Student: What is the target, and where does the binder sit?

Tutor: It is acireductone dioxygenase, an enzyme of methionine salvage. The site spans an exposed strand, neighboring helices and loops, and a tryptophan-bearing stretch near the C-terminus. All structures and binding effects here are computed, not measured.

Student: The target sequence is: MVEAWLYNEEDPSDQREPHRYSPNRPVSMDELDVLGVLRWAIHPSEPDAVARVEQICKDREYKNQDVIIISKEKLPNYEEKLKTFFTEHMHEDEEIRYLLEGSGYFDVRSPGDQWIRIALKAGEMIILPAGMYHRFTLDSTNYLKCQRLFKEDPKWTPLNRSEETDKNSYRTSYVEAFIKTAA

The starting 70-residue minibinder is: MLSDEDMRLLYRGARWLARNNPEEGERLRRALEAMGYEIINKRPPDDITEEEFARLRALARRIYAEVAAR

A model of the two together, with the target as the first chain:
């Protein structure tokens, strides 16, 4: 299952470093549940892995899918693109990523508006709800391969966090459902 | 990275192209693979419009040019 910890914002190291506190401040799976973060462990080598992913797609109405590789070889202007992925944003739809190879980080906001870093590796799937502020980075291995899943007509355009997105109906619905009830 | 609009067109068109013109479909598949993409939608549409096909061909040309420039 994924691992999560509070992101140490005073650590000036590269975004791909772990940014743990010393000692580490782990974040539990129950805490992620409260925030609406869904997770599965489906190793690609399992004989039923394809069928399990297909069942999730049926249950959640995911109609479009692809596989992407993020690496220095596949992505021109790599260091600039990494910074772009790391810009805090939301979507007006859920975000689904299933890692087939490699690893990376998804950062999400706690109820107190602190960053939680979630580490994903091969065999792990995450779903971030619509309206949740988040960002993405590769870790220091500089590689992942993931399956992306989408509903039939998804709203993918990232909406960078601002006073405008704070008033967005998907954002306010998220806050009402998960942030205010987490208190 | 391919834009959201490009990806929407590919979800409809890449598998249709592979079925209806296997040589061009394979060329597109290889070019996408070189960029780090694989389209895995299972059911292509029965047909695409002339406008969609023109947009798909224009997108494929952009993809081929980008791969060649690497």
């Amino acid at each position: 299952m994924v691992e999560a910890w509070l992101y140490n914002e005073e650590d000036p190291s590269d975004q791909r470093e772990p940014h743990r506190y010393s000692p580490n401040r782990p974040v539990s799976m129950d805490e992620l549940d409260v925030l609406g973060v869904l997770r599965w462990a489906i190793h690609p080598s399992e004989p039923d892995a394809v069928a399990r992913v297909e069942q999730i797609c049926k249950d959640r109405e995911y109609k479009n899918q692809d596989v992407i590789i993020i690496s220095k070889e596949k992505l021109p202007n790599y260091e600039e693109k990494l910074k772009t992925f790391f810009t805090e944003h939301m979507h007006e739809d859920e975000e689904i990523r299933y890692l087939l190879e490699g690893s990376g980080y998804f950062d999400v906001r706690s109820p107190g508006d602190q960053w939680i870093r979630i580490a994903l590796k091969a065999g792990e799937m995450i779903i971030l709800p619509a309206g949740m502020y988040h960002r993405f980075t590769l870790d220091s291995t500089n590689y992942l391969k993931c399956q992306r899943l989408f509903k039939e007509d998804p709203k993918w355009t990232p909406l960078n966090r601002s006073e405008e997105t704070d008033k967005n109906s998907y954002r306010t619905s998220y806050v009402e459902a998960f942030i205010k009830t987490a208190a | 990275m391919l834009s959201d609009e490009d990806m929407r067109l590919l979800y409809r068109g890449a598998r249709w192209l592979a079925r209806n013109n296997p040589e061009e479909g394979e060329r597109l598949r290889r070019a996408l693979e070189a960029m780090g993409y694989e389209i895995i939608n299972k059911r292509p549409p029965d047909d695409i419009t002339e406008e969609e096909f023109a947009r798909l061909r224009a997108l494929a040309r952009r993809i081929y040019a980008e791969v060649a420039a690497r």

How do they meet?

Tutor: The binder's first helix lies against the target's Asp66, Phe150 and Trp156. The binder's short strand and flanking loops pair, backbone to backbone, with the target's Gln65, Val67 and Ile69. Each step starts from the best design so far.

Student: Is binding gained or reduced with I40T?

Tutor: Gained, the model predicts. In the loop after the binder's strand, Ile40 has a backbone hydrogen bond with the target's Gln65 and packs against Gln65 and Asp66. Threonine keeps the bond and the Gln65 packing, adding hydrogen bonds to Gln65's side chain and both residues' backbones. Its hydroxyl probably suits this polar edge better than a hydrocarbon does. The binder's Asp4 also gains a hydrogen bond to the target's Trp156, and its Asn41 settles against the target's Asn64. Thr40 carries forward.

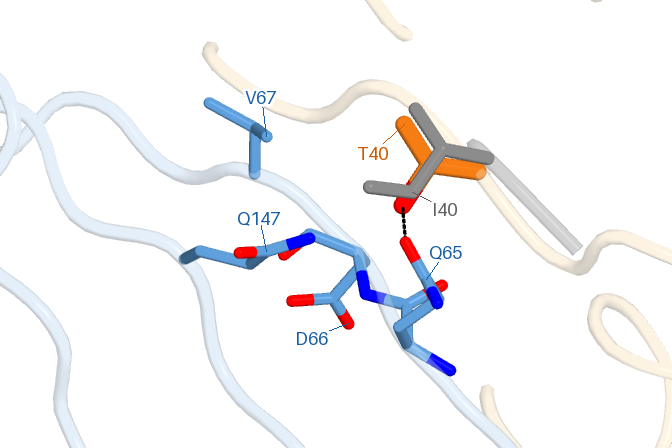
I40T near the target's Gln65 and Asp66, with the old side chain gray, the new one orange and target residues blue. In every panel, a dashed line is a polar contact in that particular model; the text counts only contacts that most of the models share.

Student: Does E38P hurt binding?

Tutor: Yes, predicted binding falls sharply, with no reliable pose. Glu38, in the binder's strand, pairs through its backbone with the target's Val67. Proline lacks the amide hydrogen used in strand pairing, which may contribute, though losing the glutamate could also matter. Glu38 stays.

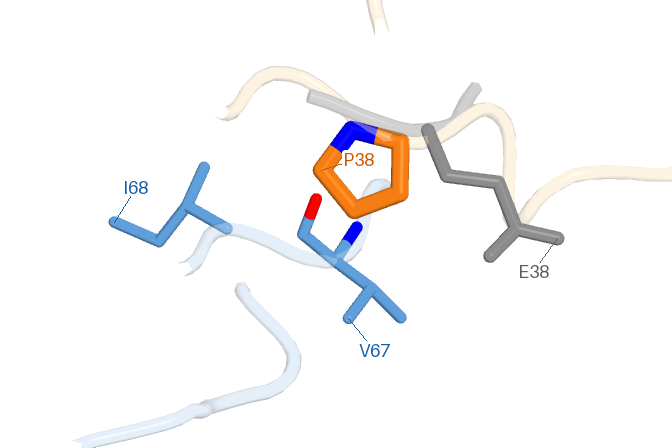
E38P overlaid on the earlier pose, beside the target's Val67 and Ile68.

Student: Tell me what Y11H with I39V does to affinity.

Tutor: The pair lowers predicted affinity greatly, leaving the docking uncertain. Tyr11, on the binder's first helix, packs against the target's Asn64, Asp66, Phe150 and Trp156 and hydrogen-bonds to Asp66. Ile39, in the binder's strand, only grazes the target's Gln65 and Asp66. Histidine's smaller ring may fill tyrosine's space poorly, but the two effects can't be separated. Neither swap is kept.

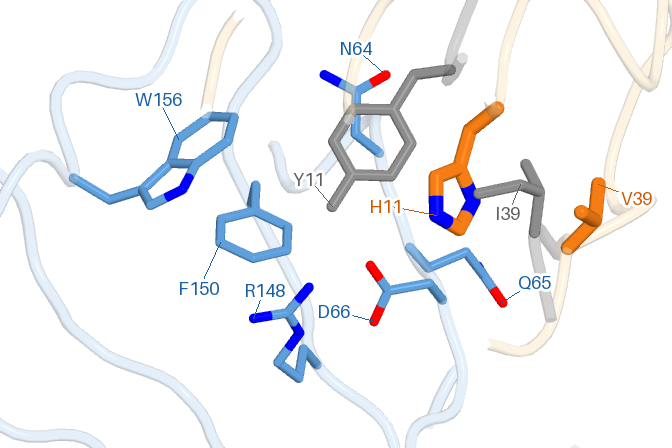
Y11H and I39V overlaid on the earlier pose, near the target's Gln65, Asp66, Phe150 and Trp156.

Student: Before I put K42W on the order sheet, does it hurt binding?

Tutor: Yes, modelled binding suffers badly, and no convincing pose emerges. The binder's loop residue Lys42 forms a salt bridge with Glu54 on a target helix. Tryptophan is bulky and uncharged, so losing that pairing is a plausible cause. Lysine remains.

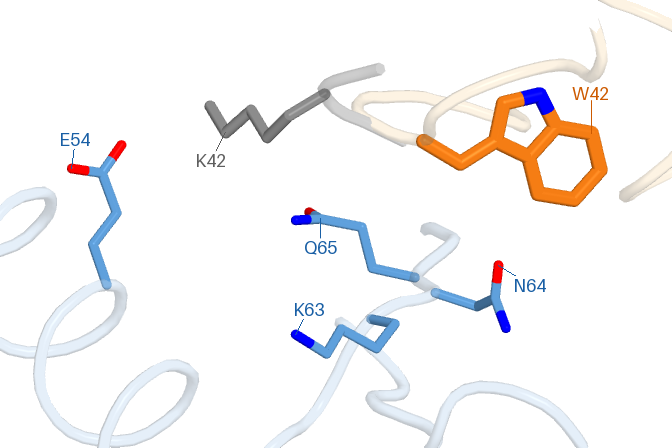
K42W beside the target's Glu54, Lys63 and Gln65.

Student: Is binding gained or reduced with R70Y?

Tutor: Much reduced in the prediction, which no longer places the binder confidently. Arg70, the binder's last residue, hydrogen-bonds to the backbone of the target's Lys74 and rests on Pro76. Tyrosine probably can't reproduce arginine's flexible reach to that backbone. Arg70 stays.

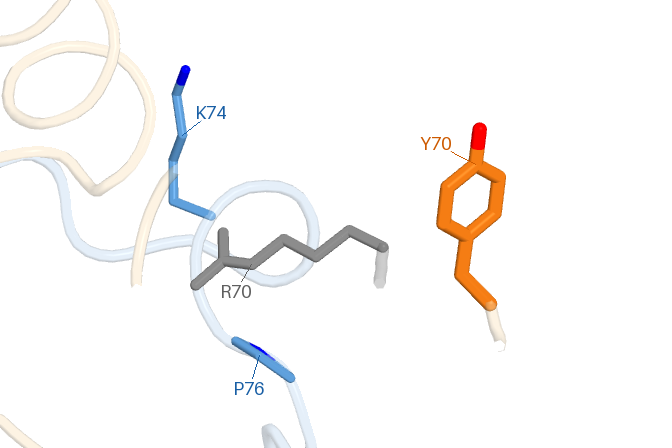
R70Y overlaid on the earlier pose, beside the target's Lys74 and Pro76.

Student: Does Y11L hurt binding?

Tutor: Yes, heavily by the model's estimate, and the pose becomes unreliable. Leucine has neither the binder tyrosine's broad ring for the target's Phe150 and Trp156 nor its hydroxyl for Asp66. This swap comes alone, so it suggests that being hydrophobic is not enough here. It is dropped.

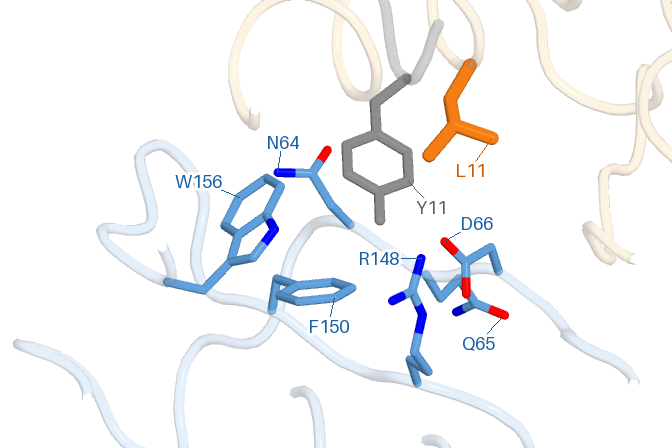
Y11L overlaid on the earlier pose, among the target's Asn64, Asp66, Phe150 and Trp156.

Student: What does E38R do to affinity?

Tutor: It lowers computed affinity steeply, with no trustworthy pose. Unlike proline, arginine could still make the binder's backbone bond with the target's Val67, so the contacts don't explain this. Glutamate's charge may matter, but that is a guess. Glu38 is retained.

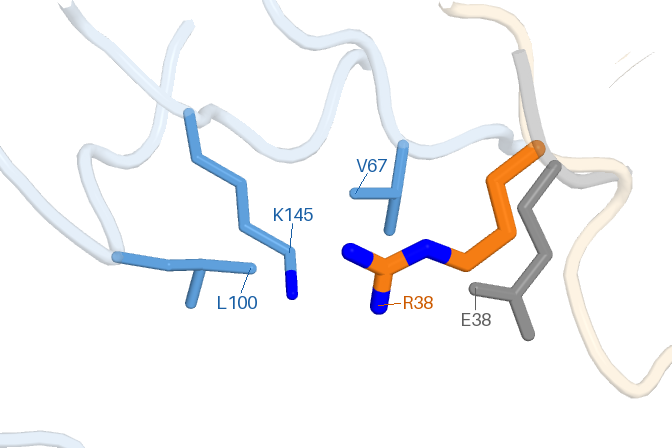
E38R overlaid on the earlier pose, with the target's Val67, Leu100 and Lys145.

Student: Before I order D4F with Y11D, do they hurt binding?

Tutor: Yes, predicted binding suffers severely, without a dependable pose. Asp4, early in the binder's first helix, packs on the target's Trp156 and hydrogen-bonds to it and Thr157. Phenylalanine's side chain cannot make those bonds. Aspartate at binder position 11 removes the ring and would put negative charge near the target's Asp66. Either could be responsible, and both are discarded.

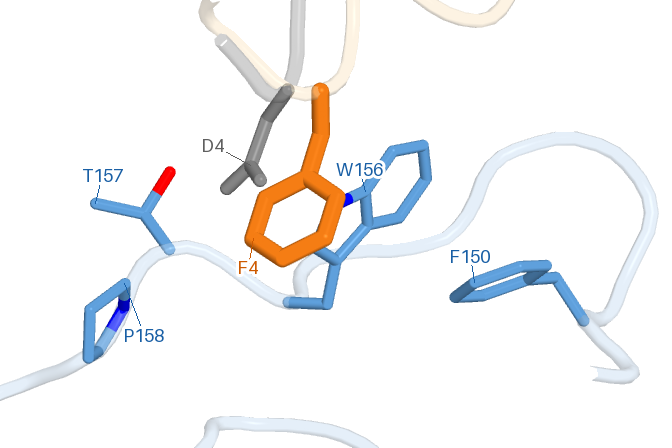
D4F overlaid on the earlier pose, near the target's Trp156 and Thr157.

Student: Is binding gained or reduced with Y11W?

Tutor: Gained, according to the model. Like tyrosine, the binder's Trp11 packs against the target's Asn64, Phe150 and Trp156 and hydrogen-bonds to Asp66. It trades packing on Asp66 for packing on Pro154. Elsewhere, the binder's Met7 picks up packing on the target's Asp66, and its Lys42 on Glu54. A large aromatic ring with a hydrogen-bond donor seems to suit this spot, which fits the poorer results with histidine, leucine and aspartate. Trp11 joins Thr40 in the best design so far.

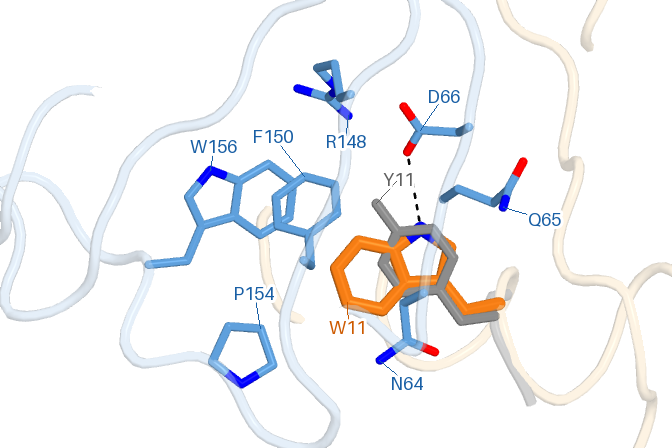
Y11W among the target's Asn64, Asp66, Phe150, Pro154 and Trp156.

Student: Does G36F with I39L hurt binding?

Tutor: Yes, the predicted loss is large, and the binder's placement is doubtful. Gly36, in the loop entering the binder's strand, makes a backbone hydrogen bond with the target's Ile69. Phenylalanine might crowd that approach or resist a bend that glycine allows. But the binder's Ile39, lightly touching the target's Gln65 and Asp66, changes too, so the cause is unresolved. Neither carries forward.

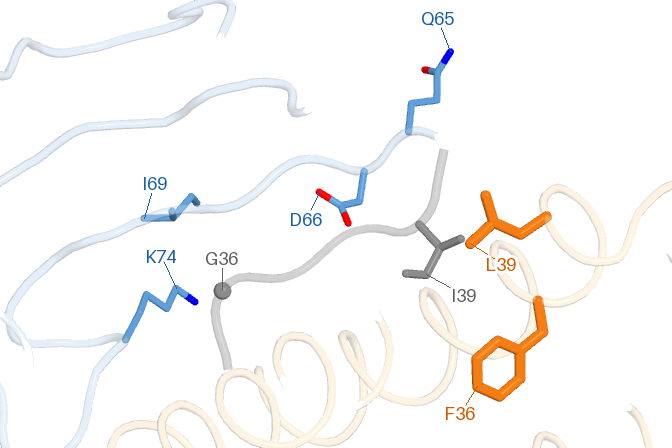
G36F and I39L overlaid on the earlier pose, near the target's Gln65, Asp66, Ile69 and Lys74.

Student: Tell me what M7H does to affinity.

Tutor: It lowers expected affinity markedly, and no clear pose remains. Met7, on the binder's first helix, packs against the target's Asp66 and Trp156. Its flexible, nonpolar chain probably fits there better than a rigid, polar ring. Methionine stays.

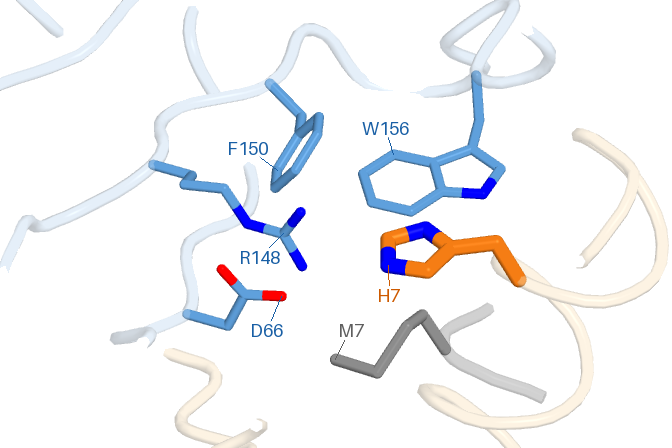
M7H near the target's Asp66, Arg148 and Trp156.

Student: Before E38G with E66S goes on the order sheet, does the pair hurt binding?

Tutor: Yes, computed binding suffers greatly. The binder's Gly38 still pairs with the target's Val67. The binder's Glu66, in its third helix, only brushes the target's Pro76, and serine makes no lasting contact. The binder's Asp4 also loses its bond to the target's Thr157 backbone. These small changes hardly explain the drop. Glycine may loosen the strand, but neither swap is isolated, and neither is kept.

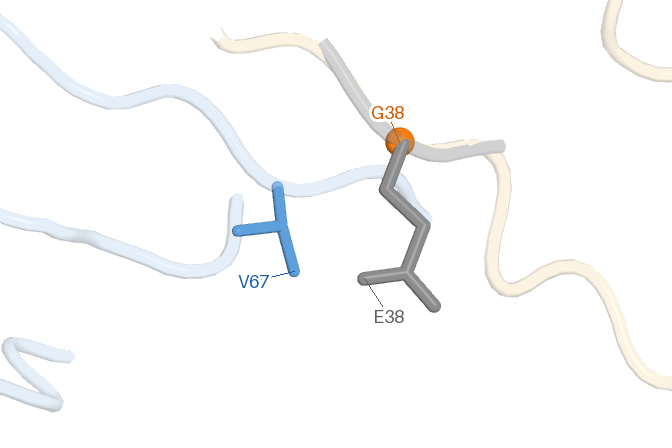
E38G beside the target's Val67.

Student: Is binding gained or reduced with D4E and Y37L?

Tutor: Gained, in the prediction. The binder's Asp4 packs on the target's Trp156 and hydrogen-bonds to Thr157's side chain and backbone. Glu4 keeps all that, adding a bond to Trp156's backbone and packing on Lys155 and Thr157, plausibly through its longer reach. In the binder's strand, Tyr37 lies against the target's Ile68, whereas Leu37 lies against Asp66, which the binder's Met7 stops packing on. Neither swap can take sole credit, and both carry forward.

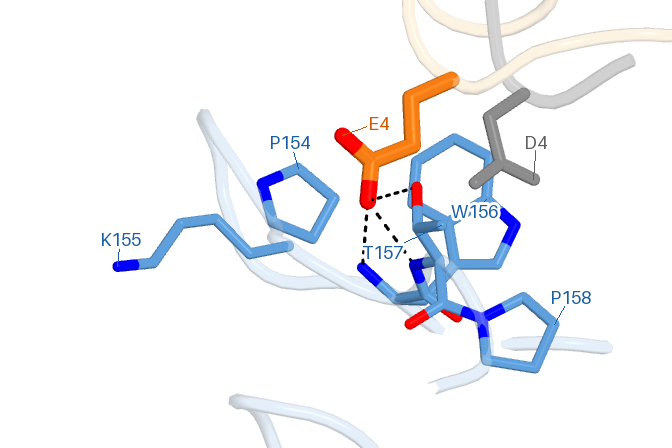
D4E beside the target's Lys155, Trp156 and Thr157.

Student: Does M7Q hurt binding?

Tutor: Yes, modelled binding drops a long way, with no secure pose. The binder's Met7 now packs just on the target's Trp156. Glutamine is similarly long and flexible but polar. Taken with histidine, it suggests this position needs a nonpolar surface against that ring. Met7 stays.

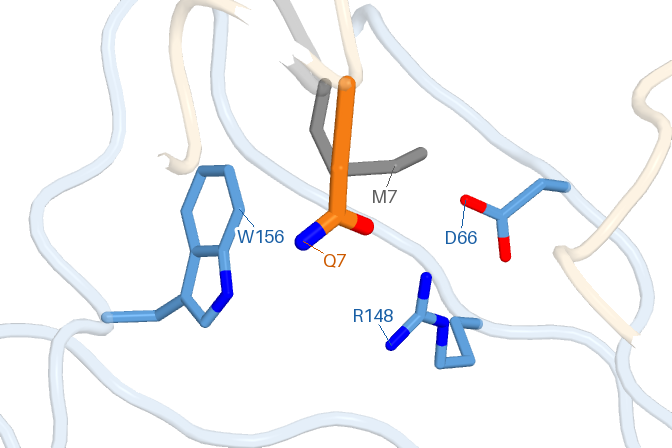
M7Q overlaid on the earlier pose, near the target's Asp66, Arg148 and Trp156.

Student: What does M35L do to affinity?

Tutor: It leaves predicted affinity about unchanged. At the end of the binder's second helix, methionine and leucine both just skim the target's Lys74, so there is probably little to gain or lose. Met35 remains.

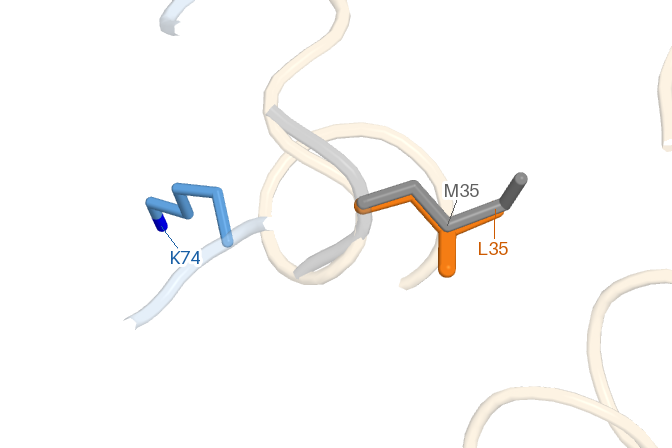
M35L beside the target's Lys74.

Student: Which design is best overall?

Tutor: The one carrying I40T, Y11W, D4E and Y37L. It has a confidently modelled interface and is predicted to bind far better than the start.

Its sequence is: MLSEEDMRLLWRGARWLARNNPEEGERLRRALEAMGLEITNKRPPDDITEEEFARLRALARRIYAEVAAR

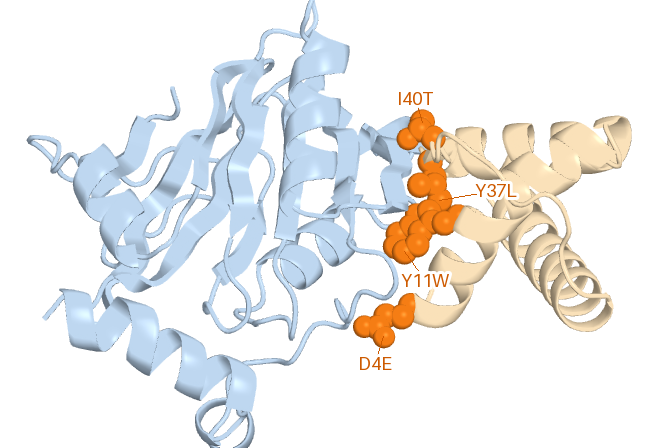
The final complex, with the target pale blue, the binder pale orange and side chains differing from the start as orange spheres.

Student: So what does this target want from a binder?

Tutor: On the binder's first helix, the predictions favor a large aromatic donor at 11, with tryptophan best among those tried, to meet the target's Phe150 and Trp156 and bond to Asp66. They favor nonpolar methionine at 7 against Trp156, and an acidic residue at 4 bonding to the Trp156–Thr157 stretch, although glutamate's advantage appears only alongside Leu37.

They also favor backbone pairing from the binder's Gly36, Glu38 and Thr40 to the target's Ile69, Val67 and Gln65, with a small hydroxyl side chain at 40. At the edges, they favor the binder's Lys42 for the target's Glu54 and its Arg70 for the Lys74 backbone.

They argue against smaller side chains at binder position 11, polar ones at 7, and aromatics at 42 or 70. They also favor leaving Glu38 alone: every variant replacing it fares far worse, even though its visible contact is only through the backbone.